Antibody Fv design against thiamine biosynthesis protein ThiS

The target, ThiS from Pseudomonadota: MISVNGKNLEPDNYALTAVMAVGGIDPGARGIAVALNDTVVPRGRWADTILSPGDRVEIVKVLQGG

The starting Fv: VH: QVQLVQSGAEVKKPGSSVKVSCKASGGSLRRAAVSWVRQAPGQGLEWMGWIFPKFELINYAQKFQGRVIITADESSNTAYMELNSLKSEDTAVYYCAKGKDIDFSSGDVTLDGALEIWGQGTMVTVSS VL: DIVLTQTPLSLPVSLGDQASISCRSSQSLLDSDGDTYLHWYLQKPGQSPKLLIYKVSNRASGVPDRFSGSGSGTDFTLKISRVEAEDLGVYFCSQVSEDGPLTFGAGTKLELK

Modelled complex:
């Protein structure tokens, strides 16, 4: 069970980008920040990030001026 | 109602540093962007950067990159801005300002730059 | 960086007048998500800025309905239908975008004739 923005999911694929896609978030989208258990995952690491049961993923749209 | 109370006025010499605090009451800073904005005497507003404390996500204006450090302490509900290598042109009122709280379950998760709540400002005077 | 040009820089009025303040951006502020992150603030003498309007046309909490915002793309307007003494001060527009810093316009001073 993975949480994405407070919504529980049971993914078939635990890759971060796959979980984002199931949660309706385009892994290619610009202007977003992704946090895994309160720690930002830099975009260059999204493709290499594998989630575990119990993980919390939180996604915000970030405009650089905030 | 959220309120932001900043530390008191400071007089500094060129080359020194200043650290301004911004303590929130009536609500947490954790899930909002906290921006720092300065205003030189008789001048307009200049954005310096922000922190989103929950993720320690930080963004600095390029002009201040390398001189500014923005932090937050969740346990004291206080944000900080430190400006190093002070020059006379850094004489200004420094404001902290808070955006809306992000509720991740709501679907409205944009850090939109609308600064809803402002501190009272901290005058920093840099003179020799 | 996106430049916001406010006109006029000074707007002398009599109480009860309608006032109109322009903010023009150096490039379109339409975001890829369909929103426009253009905001307005009032700074009264000796006070901190106060949010008036967010995302072009939405009034912030407690802001009277005599304030309205409009515009799209590069051209934005703040209107005050009947100026009151408490409205005097400096009005700033601001913008945020995906690729650059938050920027402010230089301000428009609303003052008595």
């Amino acid at each position: 069970m993975i949480s994405v923005n407070g919504k529980n999911l049971e993914p078939d694929n635990y890759a971060l980008t796959a979980v984002m896609a199931v949660g309706g978030i385009d892994p290619g989208a610009r202007g977003i920040a992704v946090a895994l258990n309160d720690t930002v995952v830099p975009r260059g690491r999204w493709a290499d990030t594998i989630l575990s049961p119990g993980d919390r993923v939180e996604i915000v749209k970030v405009l650089q001026g905030g | 109602q959220v309120q932001l109370v900043q530390s008191g006025a400071e007089v500094k010499k060129p080359g020194s540093s200043v650290k301004v605090s911004c303590k929130a009451s009536g609500g947490s800073l954790r899930r909002a962007a906290v921006s720092w904005v300065r205003q030189a005497p008789g001048q307009g507003l200049e954005w310096m950067g922000w922190i989103f404390p929950k993720f320690e996500l930080i963004n600095y204006a390029q002009k201040f990159q390398g001189r500014v450090i923005i932090t937050a302490d969740e346990s004291s509900n206080t944000a900080y801005m430190e400006l190093n290598s002070l020059k006379s042109e850094d004489t200004a009122v420094y404001y902290c300002a808070k955006g809306k709280d992000i509720d991740f379950s709501s679907g409205d998760v944009t850090l939109d730059g609308a600064l809803e709540i402002w501190g009272q400002g901290t005058m920093v005077t840099v003179s020799s | 960086d996106i430049v916001l040009t406010q006109t006029p820089l000074s707007l002398p009025v009599s109480l009860g007048d309608q006032a109109s303040i322009s903010c023009r951006s150096s490039q379109s502020l339409l975001d890829s998500d369909g929103d426009t992150y253009l905001h307005w603030y009032l700074q009264k003498p000796g006070q901190s800025p106060k949010l008036l309007i967010y995302k072009v046309s939405n009034r912030a909490s407690g802001v009277p309905d005599r304030f309205s915002g409009s515009g799209s793309g590069t051209d934005f307007t703040l209107k005050i239908s009947r100026v009151e003494a408490e409205d005097l001060g400096v009005y700033f527009c601001s913008q945020v975008s995906e690729d650059g810093p938050l920027t402010f316009g230089a301000g428009t001073k609303l003052e008595l004739k």

The site spans target strand residues A33 to A35 and E58 to K61, the loop around D38 and V40, and the tail from V62 to G66. CDR-H2 covers the A35 and V40 patch, CDR-H3 pairs backbones with target K61, and the light chain surrounds target K61 and L63. Antibody residues are marked heavy or light and numbered sequentially along each chain. All structures and outcomes are computed, with no experimental measurement behind them. Each candidate is compared with the baseline, the best design so far.

The first candidate combines light D31→F, Y37→H and P101→T. Light D31 forms a salt bridge with target K61, light Y37 rests against target L63, and light P101 grazes target G65. The set is predicted to destabilize the complex greatly. The pose shifts, both light F31 and H37 meet target L63, and light T101 has no steady contact. Losing the charge pair and shrinking the tyrosine may both contribute.

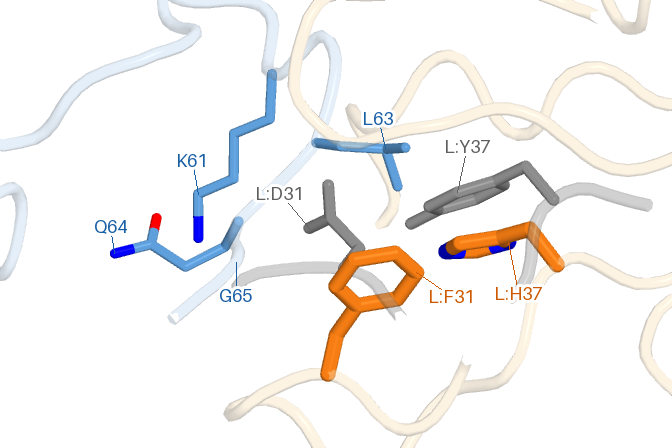
Light D31→F and Y37→H near target K61 and L63, with old side chains gray, new ones orange and target residues blue. Throughout, dashed lines are the polar contacts of just the one model drawn; a bond that most other predictions lack is treated as absent in the text.

Next come heavy K54→R and F104→N. Heavy K54 bridges to target D38 and E58 but lies near the like-charged target R56, while heavy F104 covers target N5, E58 and V60. This candidate ranks lower. The arginine keeps both salt bridges, and the asparagine hydrogen-bonds to target E58 but leaves V60. That polar bond may be poor compensation for the lost hydrophobic cover.

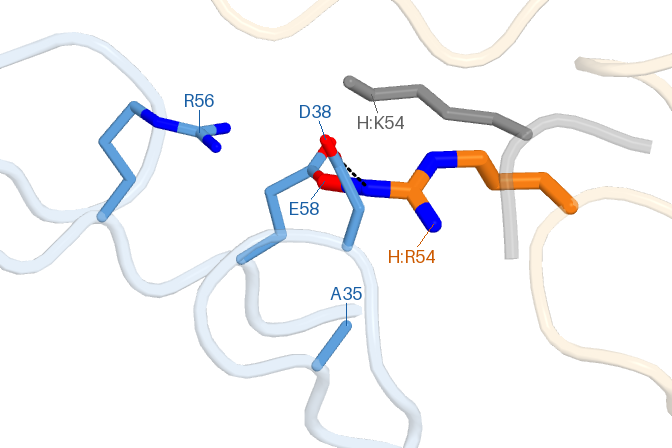
Heavy K54→R beside target D38, R56 and E58.

Heavy K54→A is paired with heavy L111→P, which replaces a residue whose backbone hydrogen-bonds to target K61. The pair is predicted to destabilize the complex. Alanine gives up the lysine's salt bridges, though heavy R31 picks up both acids. The backbone bond at heavy 111 disappears, probably because proline has no amide hydrogen to donate.

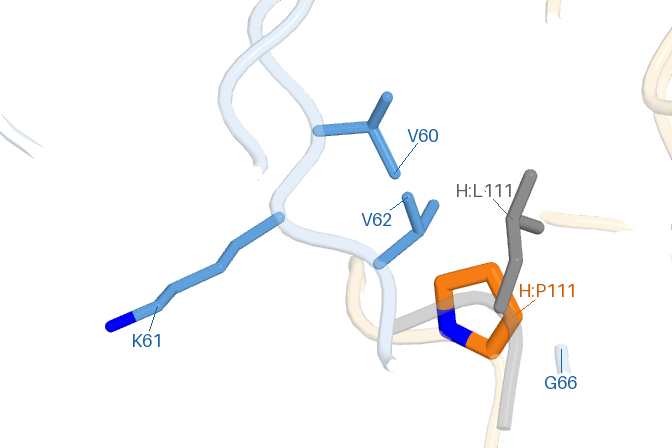
Heavy L111→P near target V60, K61 and V62.

Another candidate carries heavy V109→W, heavy L111→A and light D35→N. Both heavy residues bond to the backbone of target K61, the valine also touches target V60, and light D35 has no steady contact. It ranks below the baseline. The backbone bonds survive, the tryptophan adds target I25 and I59, and the alanine meets target V62. The contacts do not explain the drop.

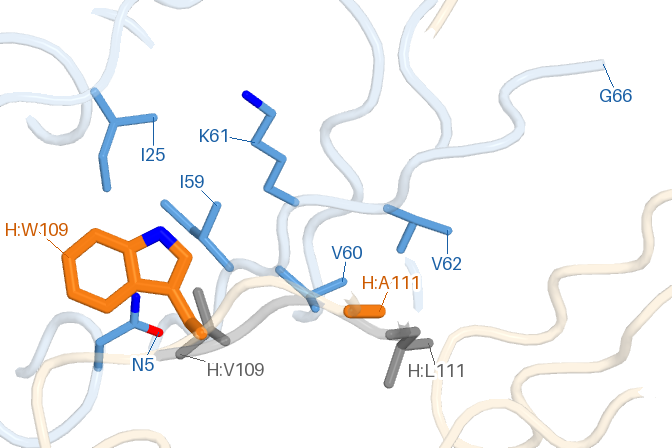
Heavy V109→W and L111→A near target I25 and I59 to V62.

Heavy V109→F and L111→F put aromatic rings at the same two backbone-paired positions. The predicted destabilization is large. Both bonds to target K61 persist, but heavy F109 trades target V60 for N5, and heavy F111 meets target V62. Two rigid rings may be hard to fit along this closely paired stretch.

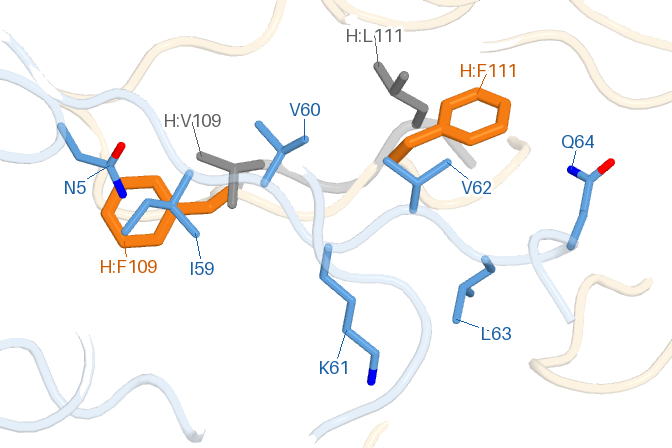
Heavy V109→F and L111→F near target N5, V60, K61 and V62.

Heavy L57→F comes with light S97→A. The leucine only brushes target A33, V40 and V62, and the serine makes a backbone hydrogen bond with target Q64. The result ranks lower. The phenylalanine sits more firmly against target A33 and V62, but the alanine loses the backbone bond, a loss that may outweigh the added packing.

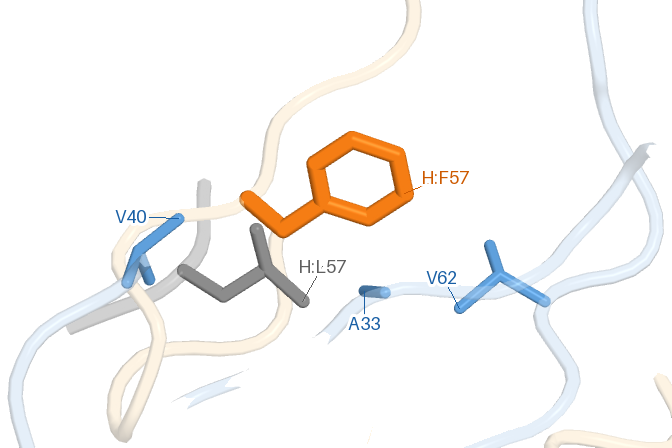
Heavy L57→F among target A33, V40 and V62.

The next mutations are heavy T110→F, heavy L111→Q and light D99→N. The threonine contacts target K61 and L63, the leucine bonds to the K61 backbone, and the aspartate pairs with target R30. Together they are predicted to destabilize the complex. The glutamine keeps the backbone bond, but the phenylalanine loses target L63 and the salt bridge to target R30 becomes a hydrogen bond. Either loss could be responsible.

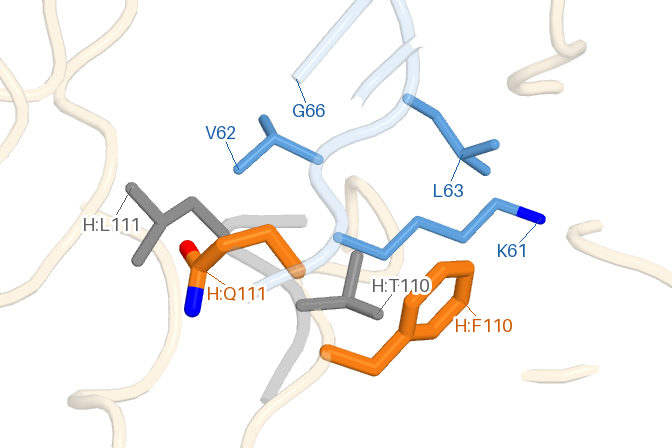
Heavy L111→Q and T110→F along target K61, V62 and L63.

Heavy V109→T and L111→G alter the residues paired with target K61, while light G100→Y replaces a glycine that skims target Q64 and G65. The baseline again ranks higher. Both backbone bonds remain, but the threonine loses the valine's contact with target V60, and the tyrosine hardly engages the tail. Glycine may also make CDR-H3 more flexible and costlier to order.

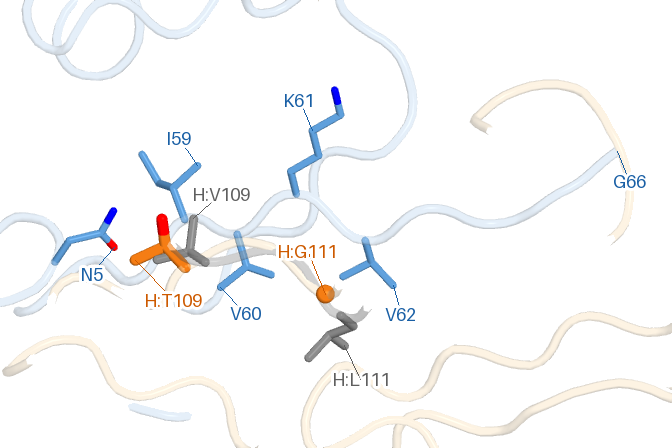
Heavy V109→T and L111→G beside target V60, K61 and V62.

Heavy F55→W is tested with light D33→P. The phenylalanine lies against target A35, D38, V40, E58 and V60, and the aspartate forms a salt bridge with target K61. This pair is predicted to stabilize the complex, and both mutations enter the baseline. The tryptophan keeps those contacts, reaches target A33 and I59, and hydrogen-bonds to target E58, while the proline gives up the salt bridge. Fuller coverage of the hydrophobic patch is a plausible cause, though neither mutation is tested alone.

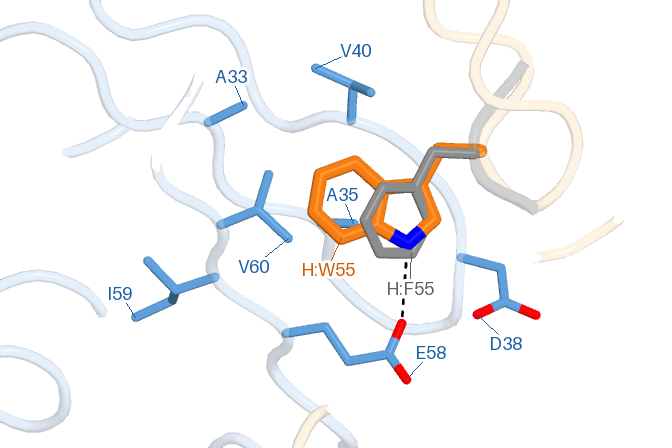
Heavy F55→W over target A33, A35, V40, E58, I59 and V60.

Heavy W55→F reverses the change on that patch and is joined by heavy L111→P, where the leucine now touches target V60 and G66 and bonds to K61. The candidate ranks lower. The smaller ring loses target D38, V40, I59 and the hydrogen bond to E58. Proline again removes the backbone bond, so the decline cannot be assigned to the ring alone.

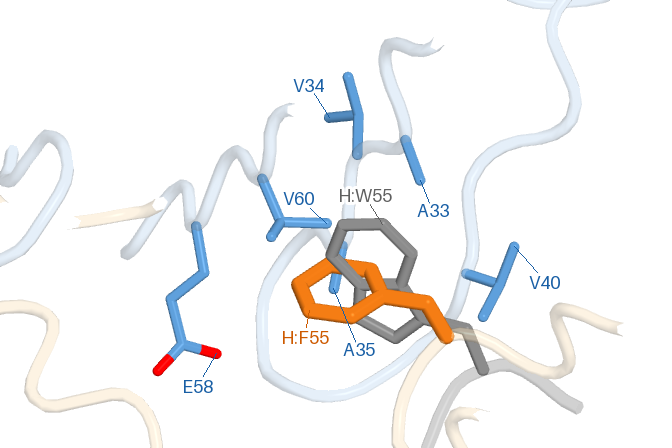
Heavy W55→F near target A33, A35, V40 and E58, with the old binder laid onto the new pose.

Heavy K54→V replaces the lysine bridging target D38 and E58, and light S32→E replaces a serine with no steady contact. Destabilization is predicted. The valine only grazes target D38, and the glutamate makes little contact with target K61. The salt bridges seem to be surrendered with nothing in return.

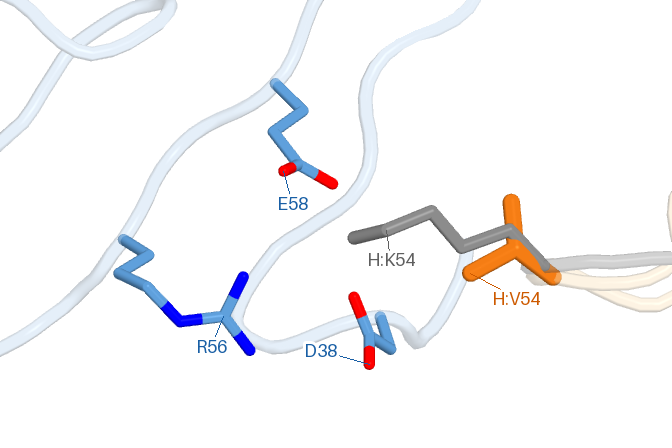
Heavy K54→V near target D38, R56 and E58.

Heavy K54→L, W55→Y and D112→Q follow. The lysine pairs with target D38 and E58 near R56, the tryptophan spans the patch around target A35, and the aspartate lightly touches target L63 and G66. The set ranks higher, and all three mutations join the baseline. The leucine nestles against target A35 and D38, the tyrosine covers target A33, V34, A35 and V60, and the glutamine stays peripheral. Heavy R31 takes over both salt bridges, and heavy R30 bonds to the backbone of target D38. The gain may come from adding packing and removing a charge near target R56 while the acids stay paired.

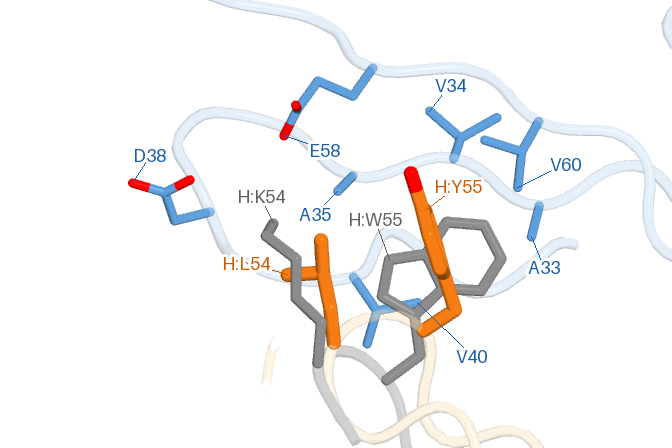
Heavy W55→Y and K54→L near target A33, A35, D38 and V60, with the old binder laid onto the new pose.

The next candidate has heavy L54→F, light P33→S and light Y37→W. The leucine contacts target A35 and D38, the proline has no steady partner, and the tyrosine meets target L63. It ranks far lower. The larger rings keep the same partners, but heavy Y55 loses target V34 and A35, and heavy R30 loses its backbone bond. The phenylalanine may crowd its neighbors, although the light mutations could also be responsible.

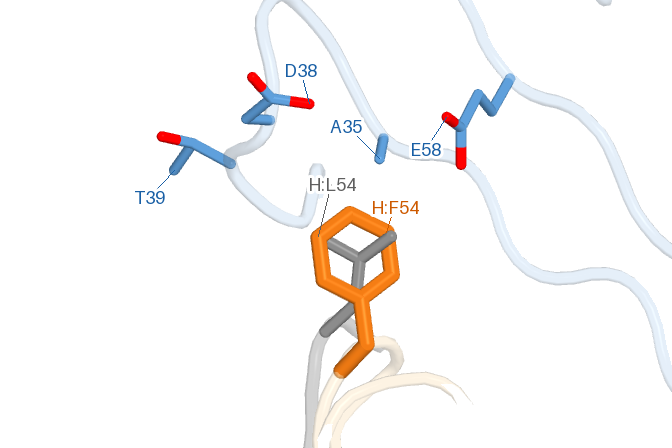
Heavy L54→F beside target A35, D38 and T39.

Heavy W50→L and L57→I are combined with light S97→V. The tryptophan lies along target V62, G65 and G66 and bonds to the Q64 backbone, the leucine touches target V62, and the serine now only brushes target L63 and Q64. The ranking is essentially unchanged, so the baseline stays. Heavy L50 contacts only target Q64, while heavy I57 keeps V62. New backbone bonds from light D99 and G100 to the tail may offset the tryptophan's loss.

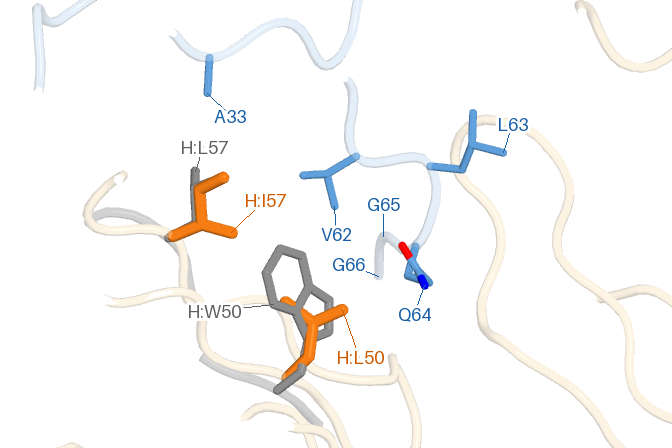
Heavy W50→L and L57→I near target V62 to G66.

Heavy R30→N replaces the arginine bonded to the backbone of target D38, and heavy L57→P replaces the leucine against target V62. This candidate ranks far below the baseline. No reliable binding arrangement is predicted, so there are no new contacts to read. Proline might distort CDR-H2, and asparagine might be too short to reach target D38.

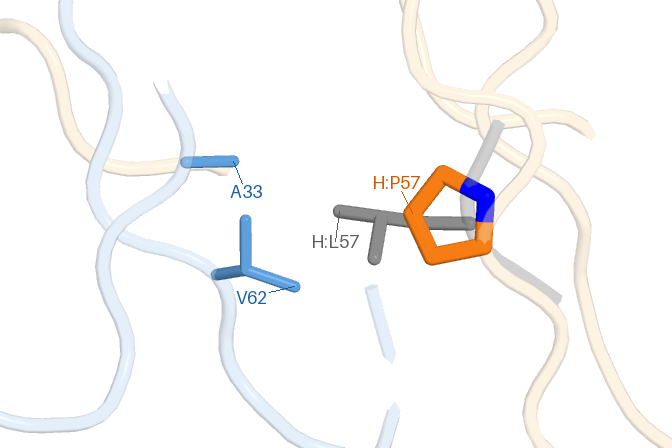
Heavy L57→P near target A33 and V62.

Heavy V109→D comes with light L102→E. The valine now touches target I25 as well as bonding to K61, and the leucine rests against target G65. The pair is predicted to destabilize the complex. The backbone bond and the G65 contact remain, but the I25 contact is lost. Both carboxylates lack a salt-bridge partner, which probably makes them costly to shield from water.

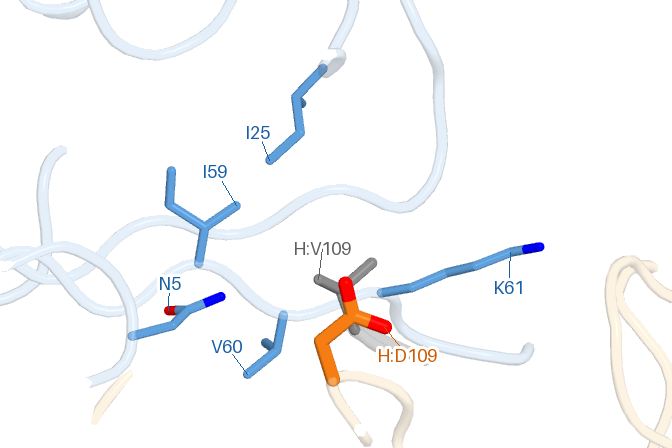
Heavy V109→D near target I25, I59, V60 and K61.

Heavy V109→N, heavy T110→I and light G100→S change the valine beside target I25, the threonine against target K61 and L63, and the glycine skimming target Q64 and G65. The candidate ranks about level with the baseline and is not adopted. The asparagine keeps the K61 bond, touches target V60 and bonds to the I59 backbone, and the other two keep their partners. These gains may be offset by heavy W47 and W50 losing contacts with the tail.

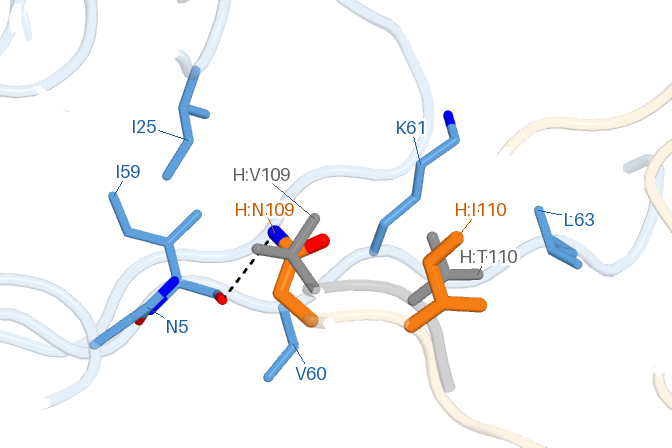
Heavy V109→N and T110→I along target I59, V60, K61 and L63.

The best design overall ranks higher than the start and has a confidently predicted interface. It carries heavy K54→L, F55→Y and D112→Q, plus light D33→P: VH: QVQLVQSGAEVKKPGSSVKVSCKASGGSLRRAAVSWVRQAPGQGLEWMGWIFPLYELINYAQKFQGRVIITADESSNTAYMELNSLKSEDTAVYYCAKGKDIDFSSGDVTLQGALEIWGQGTMVTVSS VL: DIVLTQTPLSLPVSLGDQASISCRSSQSLLDSPGDTYLHWYLQKPGQSPKLLIYKVSNRASGVPDRFSGSGSGTDFTLKISRVEAEDLGVYFCSQVSEDGPLTFGAGTKLELK

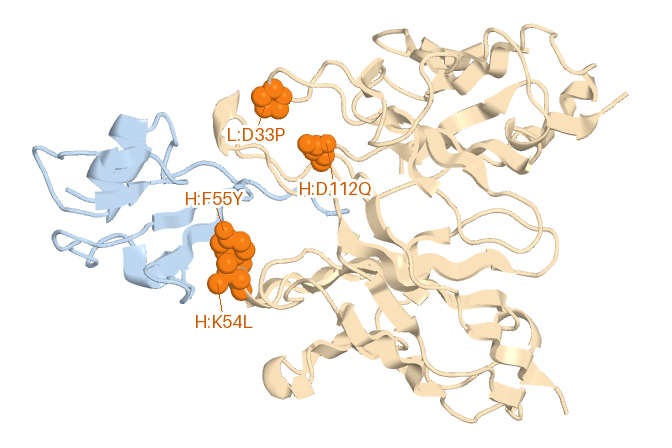
The whole final complex, with the target pale blue, the binder pale orange and side chains that differ from the start as orange spheres.

The predictions favor an aromatic residue at heavy 55 over target A33, A35 and V60, best as tyrosine alongside leucine at heavy 54. Target D38 and E58 want a positive partner, which heavy R31 supplies in the best design, with heavy R30 bonding to the D38 backbone. They also favor keeping heavy F104 against target V60 and the backbone pairing of heavy 109 and 111 with target K61. Every candidate replacing heavy L111 ranks lower, while heavy 109 suits valine and appears to tolerate asparagine. Around the tail, light Y37 and V96 cover target L63, and light E98 pairs with target K61.

Since mutations come in groups, the cautions are inferences. The predictions argue against proline at heavy 57 or 111, bulky rings at heavy 54 or 109 to 111, unpaired acids at heavy 109 or light 102, and replacing light Y37.